# Nanobody substitutions against leucine-rich repeat-containing protein 51

The target was leucine-rich repeat-containing protein 51 from Euacanthomorphacea, a group of spiny-rayed fishes.

Target sequence: MYGPPVDLSFNNMRCLAGALSQVPRSGLRPLSMNADNKYLSRSLRLCNNKITSVEGLQLTLSHFLAQPSKLGWLDLSFNKLTCIDRVLCELRELRVLYLHGNRIWNLSGVDKLVELQHLHTITLHGNAIENYKGYRRHVISALPQLKRMDFSAVTRQERVMANVRRPHRSRDTKADHSSQC

Starting nanobody sequence: DVQLVESGGGLVHPGGSLRLSCAASGRTEDTFAMGWFRQAPGKDREFVAAIDFIFDKTYYADSVQGRFTISRDNDKNSVYLQMNSLKPEDTAVYYCAASDAGYVGKRVEDYDYWGRGTQVTVSS

A model of the two together, with the target as the first chain:
Amino acid sequence: MYGPPVDLSFNNMRCLAGALSQVPRSGLRPLSMNADNKYLSRSLRLCNNKITSVEGLQLTLSHFLAQPSKLGWLDLSFNKLTCIDRVLCELRELRVLYLHGNRIWNLSGVDKLVELQHLHTITLHGNAIENYKGYRRHVISALPQLKRMDFSAVTRQERVMANVRRPHRSRDTKADHSSQC
Amino acid sequence: DVQLVESGGGLVHPGGSLRLSCAASGRTEDTFAMGWFRQAPGKDREFVAAIDFIFDKTYYADSVQGRFTISRDNDKNSVYLQMNSLKPEDTAVYYCAASDAGYVGKRVEDYDYWGRGTQVTVSS
Repeated sequence: MYGPPVDLSFNNMRCLAGALSQVPRSGLRPLSMNADNKYLSRSLRLCNNKITSVEGLQLTLSHFLAQPSKLGWLDLSFNKLTCIDRVLCELRELRVLYLHGNRIWNLSGVDKLVELQHLHTITLHGNAIENYKGYRRHVISALPQLKRMDFSAVTRQERVMANVRRPHRSRDTKADHSSQC
Repeated sequence: DVQLVESGGGLVHPGGSLRLSCAASGRTEDTFAMGWFRQAPGKDREFVAAIDFIFDKTYYADSVQGRFTISRDNDKNSVYLQMNSLKPEDTAVYYCAASDAGYVGKRVEDYDYWGRGTQVTVSS
């Protein structure tokens, strides 16, 4: 059970270190805690902040959650992220990742998310990458586990078309992209 | 895997009420949403109502808005469909559905698990 989200949205945070001084908003359902005052929830809401980097994400998870490794739902929408950081690949149980409304520009950065074998739902619209030719097809091809993208189900036809081998960008093996994320 | 068990179907007069129940069991820790679809003879399966387990937000087809109410058990992964002011056009097999995909859709392909269905008949 995901549980109601630990809600840290709309806090004008520029970095995740600021989250450690925050008290989550109350929702319709109360947040359950363990004996160590950690939330049992598997859901974290960080949307509508000014976050530029997910540096410190593991520390934030450990601060709030009883089981950080079980995080299943993460909302990072409407922030200022410029890339898909490899730190996100450490969230092995993640099923839902919202990244829409950020500043992500490197489409091939999506490819690393293949390591999240349970990632069934992603949003990436409202980023510069949405304007790339073949944007949706690239994401579907890169993420065979994906069931839904940008709030729209991945159809059988789309999956079939994405399985046709397409040329990647000619320099898609550039490890030098570390400066871009 | 998730198993879904419907109950509460039956025969009712026009204007009457009926309450459907659906219980989810098995590996329910990742269930994001549950809902109801219906299929009248000779027609496609259509969305009726859904509720998400993150925000308890409810969703309804236009044809049932204001007459049907979806709710959930606060203790379990169980949902209920209260059907009021029933009409003959509500006659269908009603299917419970569950999704672990993290988004509540109104299409059959948006749901991962299905019950066997329960018959609702609205007739004089």

The site on the target combined strand residues, including Arg45, Trp73, Val96, His120 and Thr121, with the N-terminal stretch from Met1 to Pro5 and loops bearing Arg29, Arg42, Arg95, Lys147 and Arg148.

All structures and changes in binding described here came from computation, with nothing measured. Residues are numbered sequentially along each chain, not by an antibody scheme. Every substitution was in the nanobody, and the starting design served as the first lead.

## Phe53→Leu and Asp112→Leu

Combining Phe53→Leu in CDR2 with Asp112→Leu in CDR3 lowered predicted affinity. The pair traded an aromatic ring and a negative charge for aliphatic side chains. Neither the starting design nor this variant could be placed reliably on the target, so no contact explained the loss.

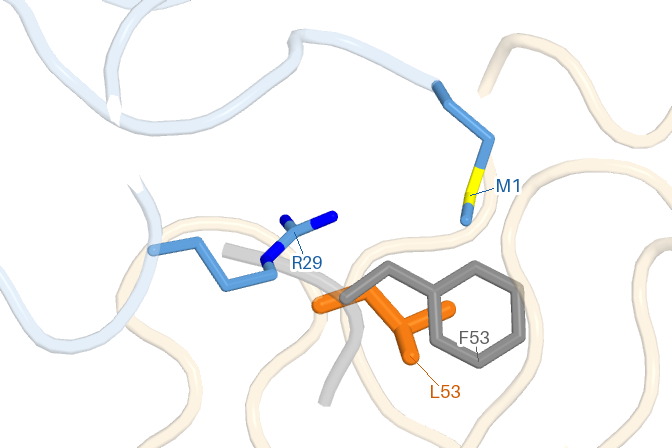
Phe53→Leu with target Met1 and Arg29, showing the old side chain in gray, the new one in orange and target residues in blue. Here and below, any dashes link polar atoms that lie close in one sampled model; the text goes by what most predictions agree on, which may be fewer bonds.

## Ile54→Asn and Arg107→Gly

The variant with Ile54→Asn in CDR2 and Arg107→Gly in CDR3 ranked lower than the start. It made a hydrophobic position polar and removed a long basic side chain, but its binding geometry was too uncertain to show which mattered.

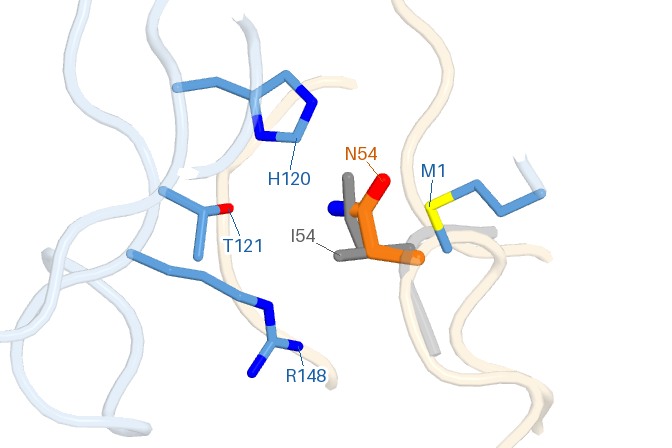
Ile54→Asn with target Met1, His120, Thr121 and Arg148, the old binder superposed on the new pose.

## Ile54→Arg and Val104→Asp

Ile54→Arg in CDR2 and Val104→Asp in CDR3 weakened the modelled interaction. Both put charges in place of branched hydrophobic groups. Charges are costly to bury, although without a dependable pose that explanation remained a guess.

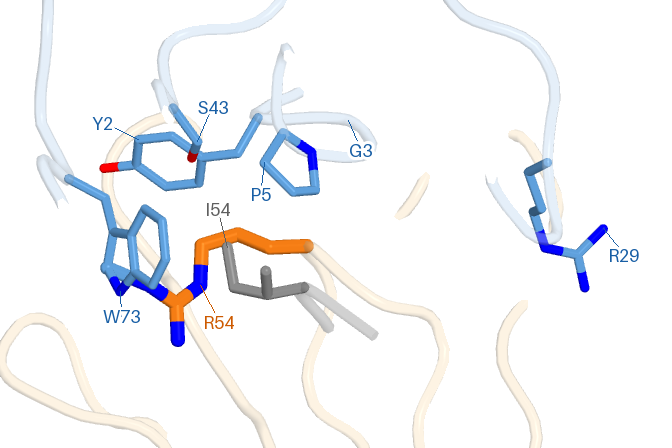
Ile54→Arg with target Tyr2, Pro5, Arg29 and Trp73.

## Thr31→Ile and Ala101→Gly

Pairing Thr31→Ile in CDR1 with Ala101→Gly in CDR3 gave a poorer predicted binder. CDR1 lost a hydroxyl and gained nonpolar bulk, while CDR3 lost a methyl group and gained backbone freedom. The nanobody's placement stayed unresolved.

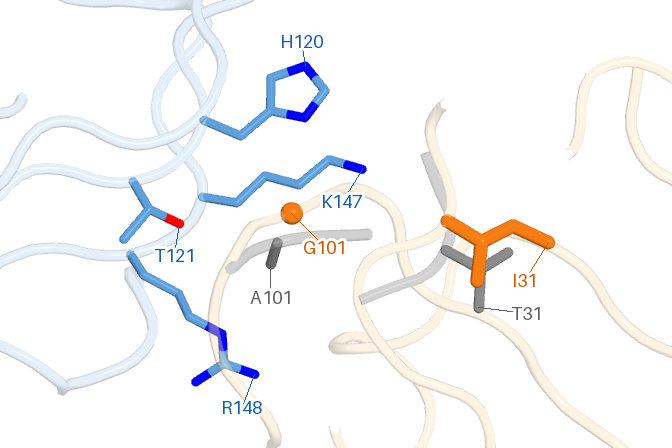
Ala101→Gly and Thr31→Ile with target His120, Thr121, Lys147 and Arg148.

## Gly102→Ile and Glu109→Asn

Two CDR3 substitutions, Gly102→Ile and Glu109→Asn, were together predicted to destabilize the complex. Isoleucine restricts backbone shapes that glycine allows, and asparagine removes a charge, but there were no trustworthy contacts to connect either to the result.

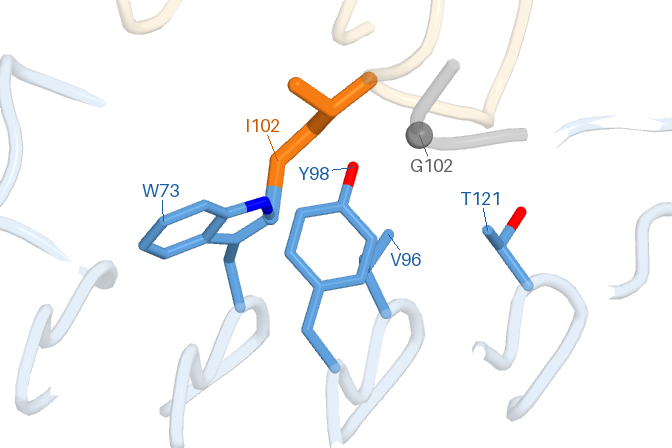
Gly102→Ile with target Trp73, Val96, Tyr98 and Thr121.

## Asp100→Gly and Gly102→Trp

With Asp100→Gly and Gly102→Trp in CDR3, predicted affinity was lower than for the start. Removing a carboxylate and adding a bulky indole nearby could have reshaped the loop, though the model offered no firm pose to confirm this.

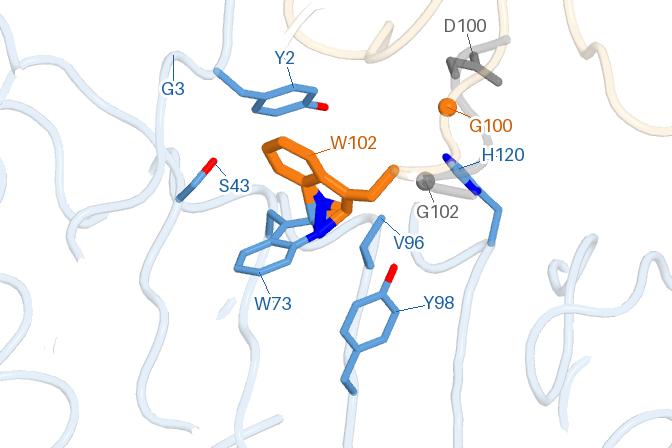
Gly102→Trp and Asp100→Gly with target Tyr2, Trp73, Val96, Tyr98 and His120.

## Glu29→Met and Ala101→His

Glu29→Met in CDR1, together with Ala101→His in CDR3, ranked lower. An acid became a flexible nonpolar chain, and a methyl group gave way to a larger polar ring. How either met the target remained unclear.

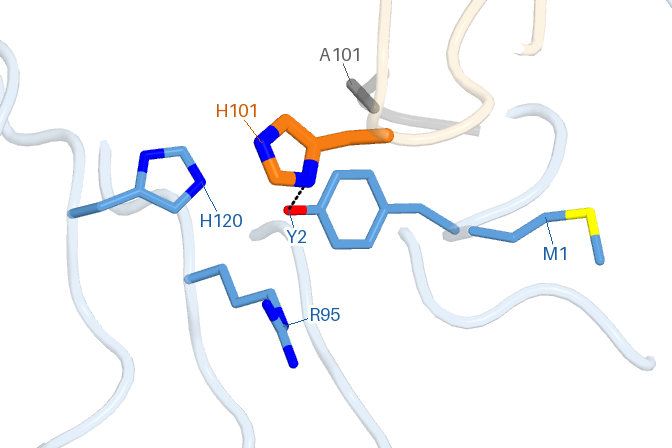
Ala101→His with target Met1, Tyr2, Arg95 and His120, the old binder overlaid on the new pose.

## Phe32→Tyr and Phe53→Val

When Phe32→Tyr in CDR1 accompanied Phe53→Val in CDR2, the modelled interaction got weaker. One ring acquired a hydroxyl and the other was replaced by a small branched group. Poorer hydrophobic packing was plausible, but no reliable geometry supported it.

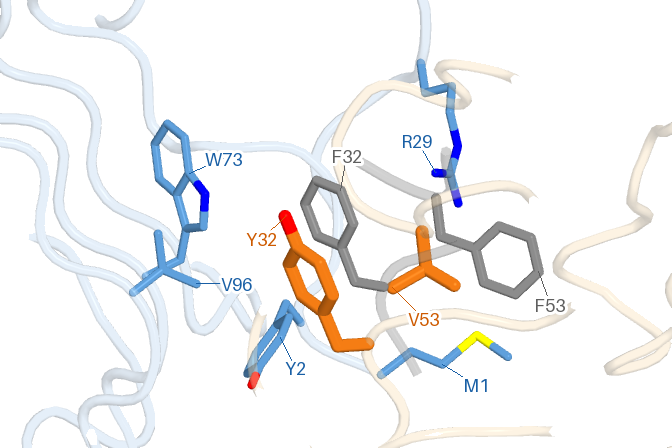
Phe53→Val and Phe32→Tyr with target Met1, Tyr2, Arg29, Trp73 and Val96.

## Asp56→Glu and Ala101→Gly

Asp56→Glu in CDR2 plus Ala101→Gly in CDR3 made a poorer predicted binder, again with no settled pose. Glutamate kept the charge while extending its reach. Glycine at position 101 had now appeared in two losing pairs, though never alone.

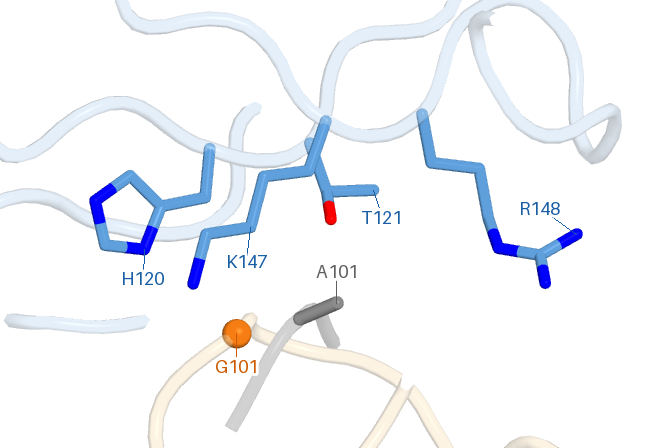
Ala101→Gly with target His120, Thr121, Lys147 and Arg148.

## Phe55→Trp and Asp110→Lys

Introducing Phe55→Trp in CDR2 and Asp110→Lys in CDR3 reduced predicted affinity. The pair enlarged a ring and reversed a charge. Extra positive charge might suit this basic site poorly, but the variant's position was uncertain.

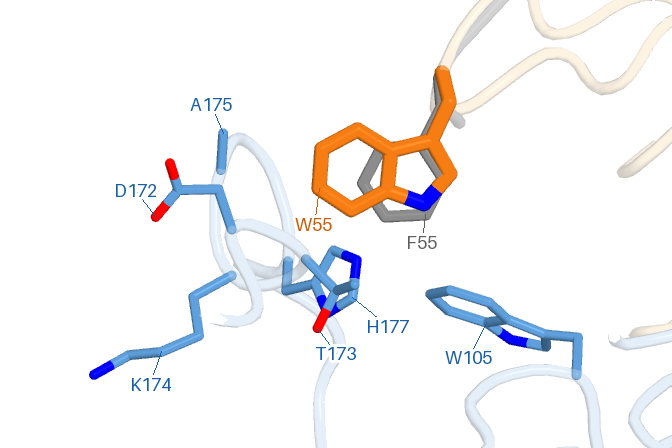
Phe55→Trp with target Trp105, Asp172, Lys174 and His177, the old binder superposed on the new pose.

## Glu29→Leu and Phe55→Trp

Glu29→Leu in CDR1 and Phe55→Trp in CDR2 ranked lower than the starting design, which remained the current lead. Adding nonpolar surface to both loops produced no well-defined interface from which to read a cause.

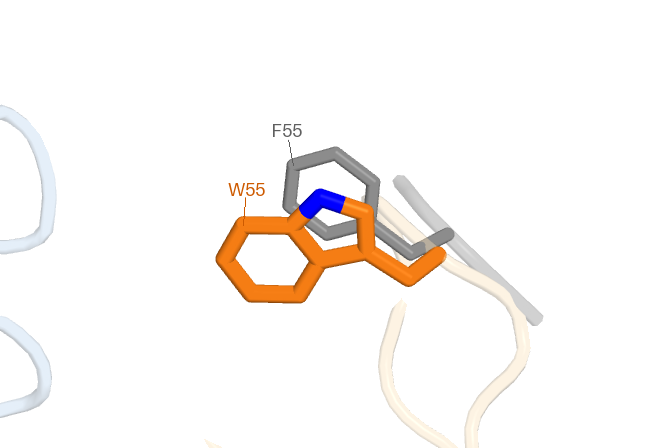
Phe55→Trp with the old binder overlaid on the new pose and no target residue near enough to draw.

## Tyr103→Leu and Val104→Phe

The adjacent CDR3 substitutions Tyr103→Leu and Val104→Phe raised predicted affinity, and this variant became the current lead. Unlike the start, it adopted an interpretable pose. Leu103 lay against target Arg148, whereas Phe104 made no persistent contact.

The methylene groups of an arginine offer a reasonable surface for leucine, and Phe104 may have helped indirectly by shaping the loop. Because the substitutions arrived together, neither could take sole credit.

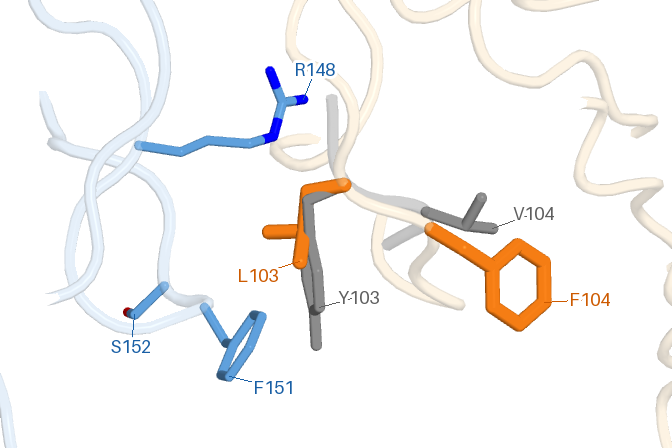
Tyr103→Leu and Val104→Phe with target Arg148, Phe151 and Ser152.

## Thr31→Ile and Ala33→Asp

Adding Thr31→Ile and Ala33→Asp in CDR1 made the modelled interaction much stronger, and both were carried forward. Thr31 had formed a backbone-to-backbone hydrogen bond with target Tyr2. Ile31 kept it and also packed against target Met1, a suitable nonpolar partner. Position 33 had no lasting target contact as either alanine or aspartate. Elsewhere, nanobody framework Arg72 gained a hydrogen bond to the backbone of target Tyr2.

These contacts suggested a better hold on the target's N-terminus. However, Thr31→Ile had earlier lost alongside Ala101→Gly, so any benefit may have depended on context, and an indirect contribution from Asp33 remained possible.

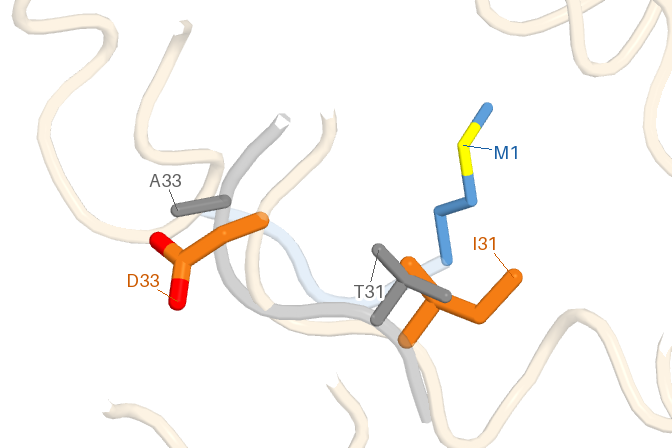
Thr31→Ile and Ala33→Asp with target Met1.

## Phe55→Tyr and Gly105→Asp

Phe55→Tyr in CDR2 with Gly105→Asp in CDR3 was predicted to destabilize the complex severely, and the pair was dropped. In the current lead, Phe55 nestled against target Pro5, Arg45 and Trp73, while Gly105 had no stable contact. The variant could no longer be placed with confidence.

The added hydroxyl may have fitted poorly among those target side chains, or aspartate may have disturbed a CDR3 conformation that needed glycine.

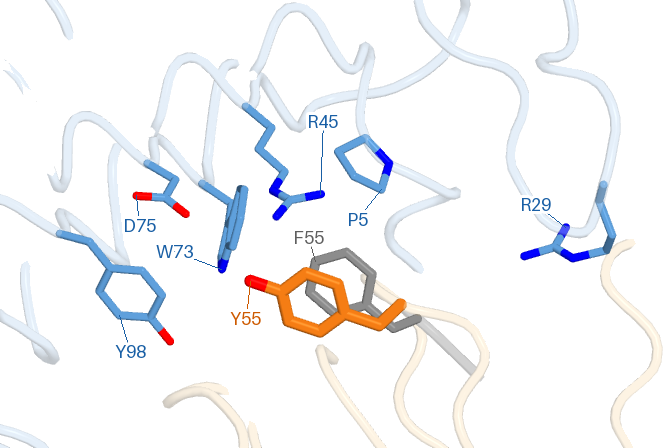
Phe55→Tyr with target Pro5, Arg29, Arg45, Trp73, Asp75 and Tyr98.

## Phe55→Leu and Arg107→Gly

The variant carrying Phe55→Leu in CDR2 and Arg107→Gly in CDR3 ranked lower, leaving the current lead in place. Leu55 lost the ring's packing against target Pro5 and Trp73 and only grazed target Arg45. Gly107 gave up the marginal contact that arginine had made with target Ala153.

Leucine probably lacked the reach and flat face to span this patch, although the CDR3 change could also have contributed.

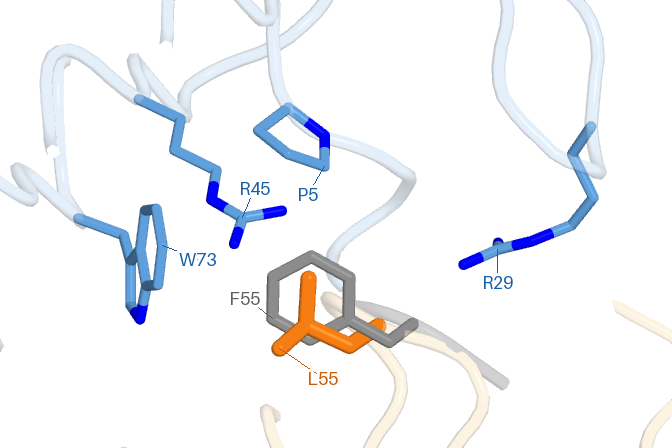
Phe55→Leu with target Pro5, Arg29, Arg45 and Trp73.

## Phe53→Pro and Phe104→Tyr

Phe53→Pro in CDR2 and Phe104→Tyr in CDR3 produced a far poorer predicted binder and were not kept. Phe53 had rested against target Met1 and hydrogen-bonded through its backbone to target Arg29. Pro53 did neither, lying against target Tyr2 instead. Tyr104 brushed target Arg148, where phenylalanine had made no consistent contact.

Other contacts shifted too. Nanobody Asp30 lost its salt bridge to target Arg42 and its packing against target Arg95, and approached the like-charged target Glu93. Nanobody Met34 gained packing with target Met1, nanobody Asn74 hydrogen-bonded to the backbone of target Tyr2, and nanobody Arg27 no longer sat near target Arg95, but these changes evidently did not compensate. Proline's constrained backbone may have altered how CDR2 and neighbouring CDR1 sat on the target.

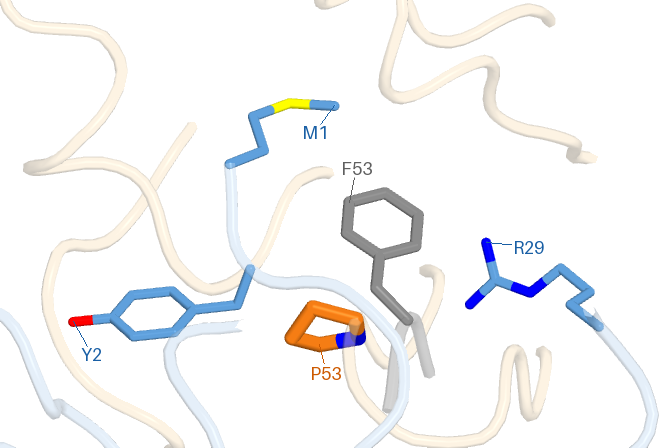
Phe53→Pro with target Met1, Tyr2 and Arg29.

## Asp52→Glu and Lys106→Arg

With Asp52→Glu in CDR2 and Lys106→Arg in CDR3, predicted affinity was higher, and the variant became the current lead. Both substitutions preserved charge while changing side-chain length or shape. Neither position engaged the target consistently before or after, so direct contacts did not explain the gain.

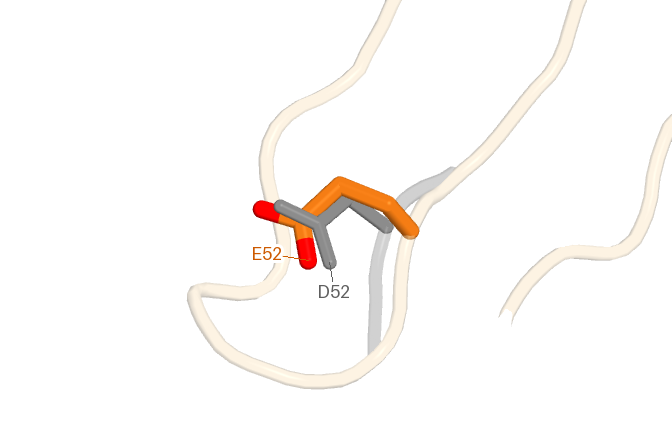
Asp52→Glu, with no target residue close enough to be shown.

## The resulting design

The best design overall carried Thr31→Ile, Ala33→Asp, Asp52→Glu, Tyr103→Leu, Val104→Phe and Lys106→Arg. It ranked far higher than the start, and its interface was predicted with moderate confidence.

Final nanobody sequence: DVQLVESGGGLVHPGGSLRLSCAASGRTEDIFDMGWFRQAPGKDREFVAAIEFIFDKTYYADSVQGRFTISRDNDKNSVYLQMNSLKPEDTAVYYCAASDAGLFGRRVEDYDYWGRGTQVTVSS

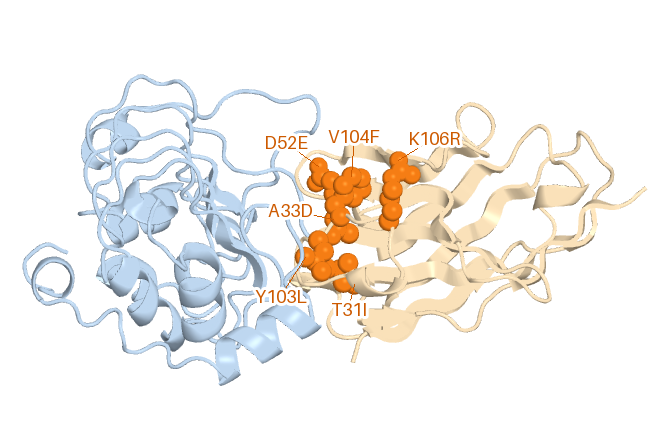
The whole final complex, with the target in pale blue, the nanobody in pale orange and side chains that differ from the start as orange spheres.

## What this target wants from a binder

The predictions favored a hydrophobic cluster around target Trp73 and the N-terminus. Nanobody Phe32 packed against target Tyr2, Trp73, Arg95 and Val96. In CDR2, Phe53 met target Met1 and Tyr2, Ile54 met target Tyr2, Pro5 and Trp73, and Phe55 covered target Pro5, Arg45 and Trp73. Backbone hydrogen bonds tied nanobody Thr28 and Ile31 to target Met1 and Tyr2, respectively, with framework Arg72 also bonding to the Tyr2 backbone.

Around that cluster, the models favored acids facing the target's basic loops. Nanobody Asp30 formed salt bridges with target Arg42 and Arg95, Asp56 with target Arg29, Asp100 with target Arg95 and Lys147, and Asp112 with target Lys147. Nanobody Arg27 and Arg72 remained near target Arg95 and Arg29, respectively, as possible sources of repulsion. In CDR3, the small Ala101 fitted against target His120 and Lys147, and the aliphatic Leu103 against target Arg148.

The predictions argued against replacing the hydrophobic residues at nanobody positions 32 and 53 to 55, altering Asp56, Asp100 or Asp112, changing the size of Ala101, or adding bulk at Gly102. Each warning came from paired substitutions, so none isolated a single residue. Every improving pair included a position without a steady target contact, which suggests keeping the aromatic cluster and its surrounding acids while exploring the loop residues beside them.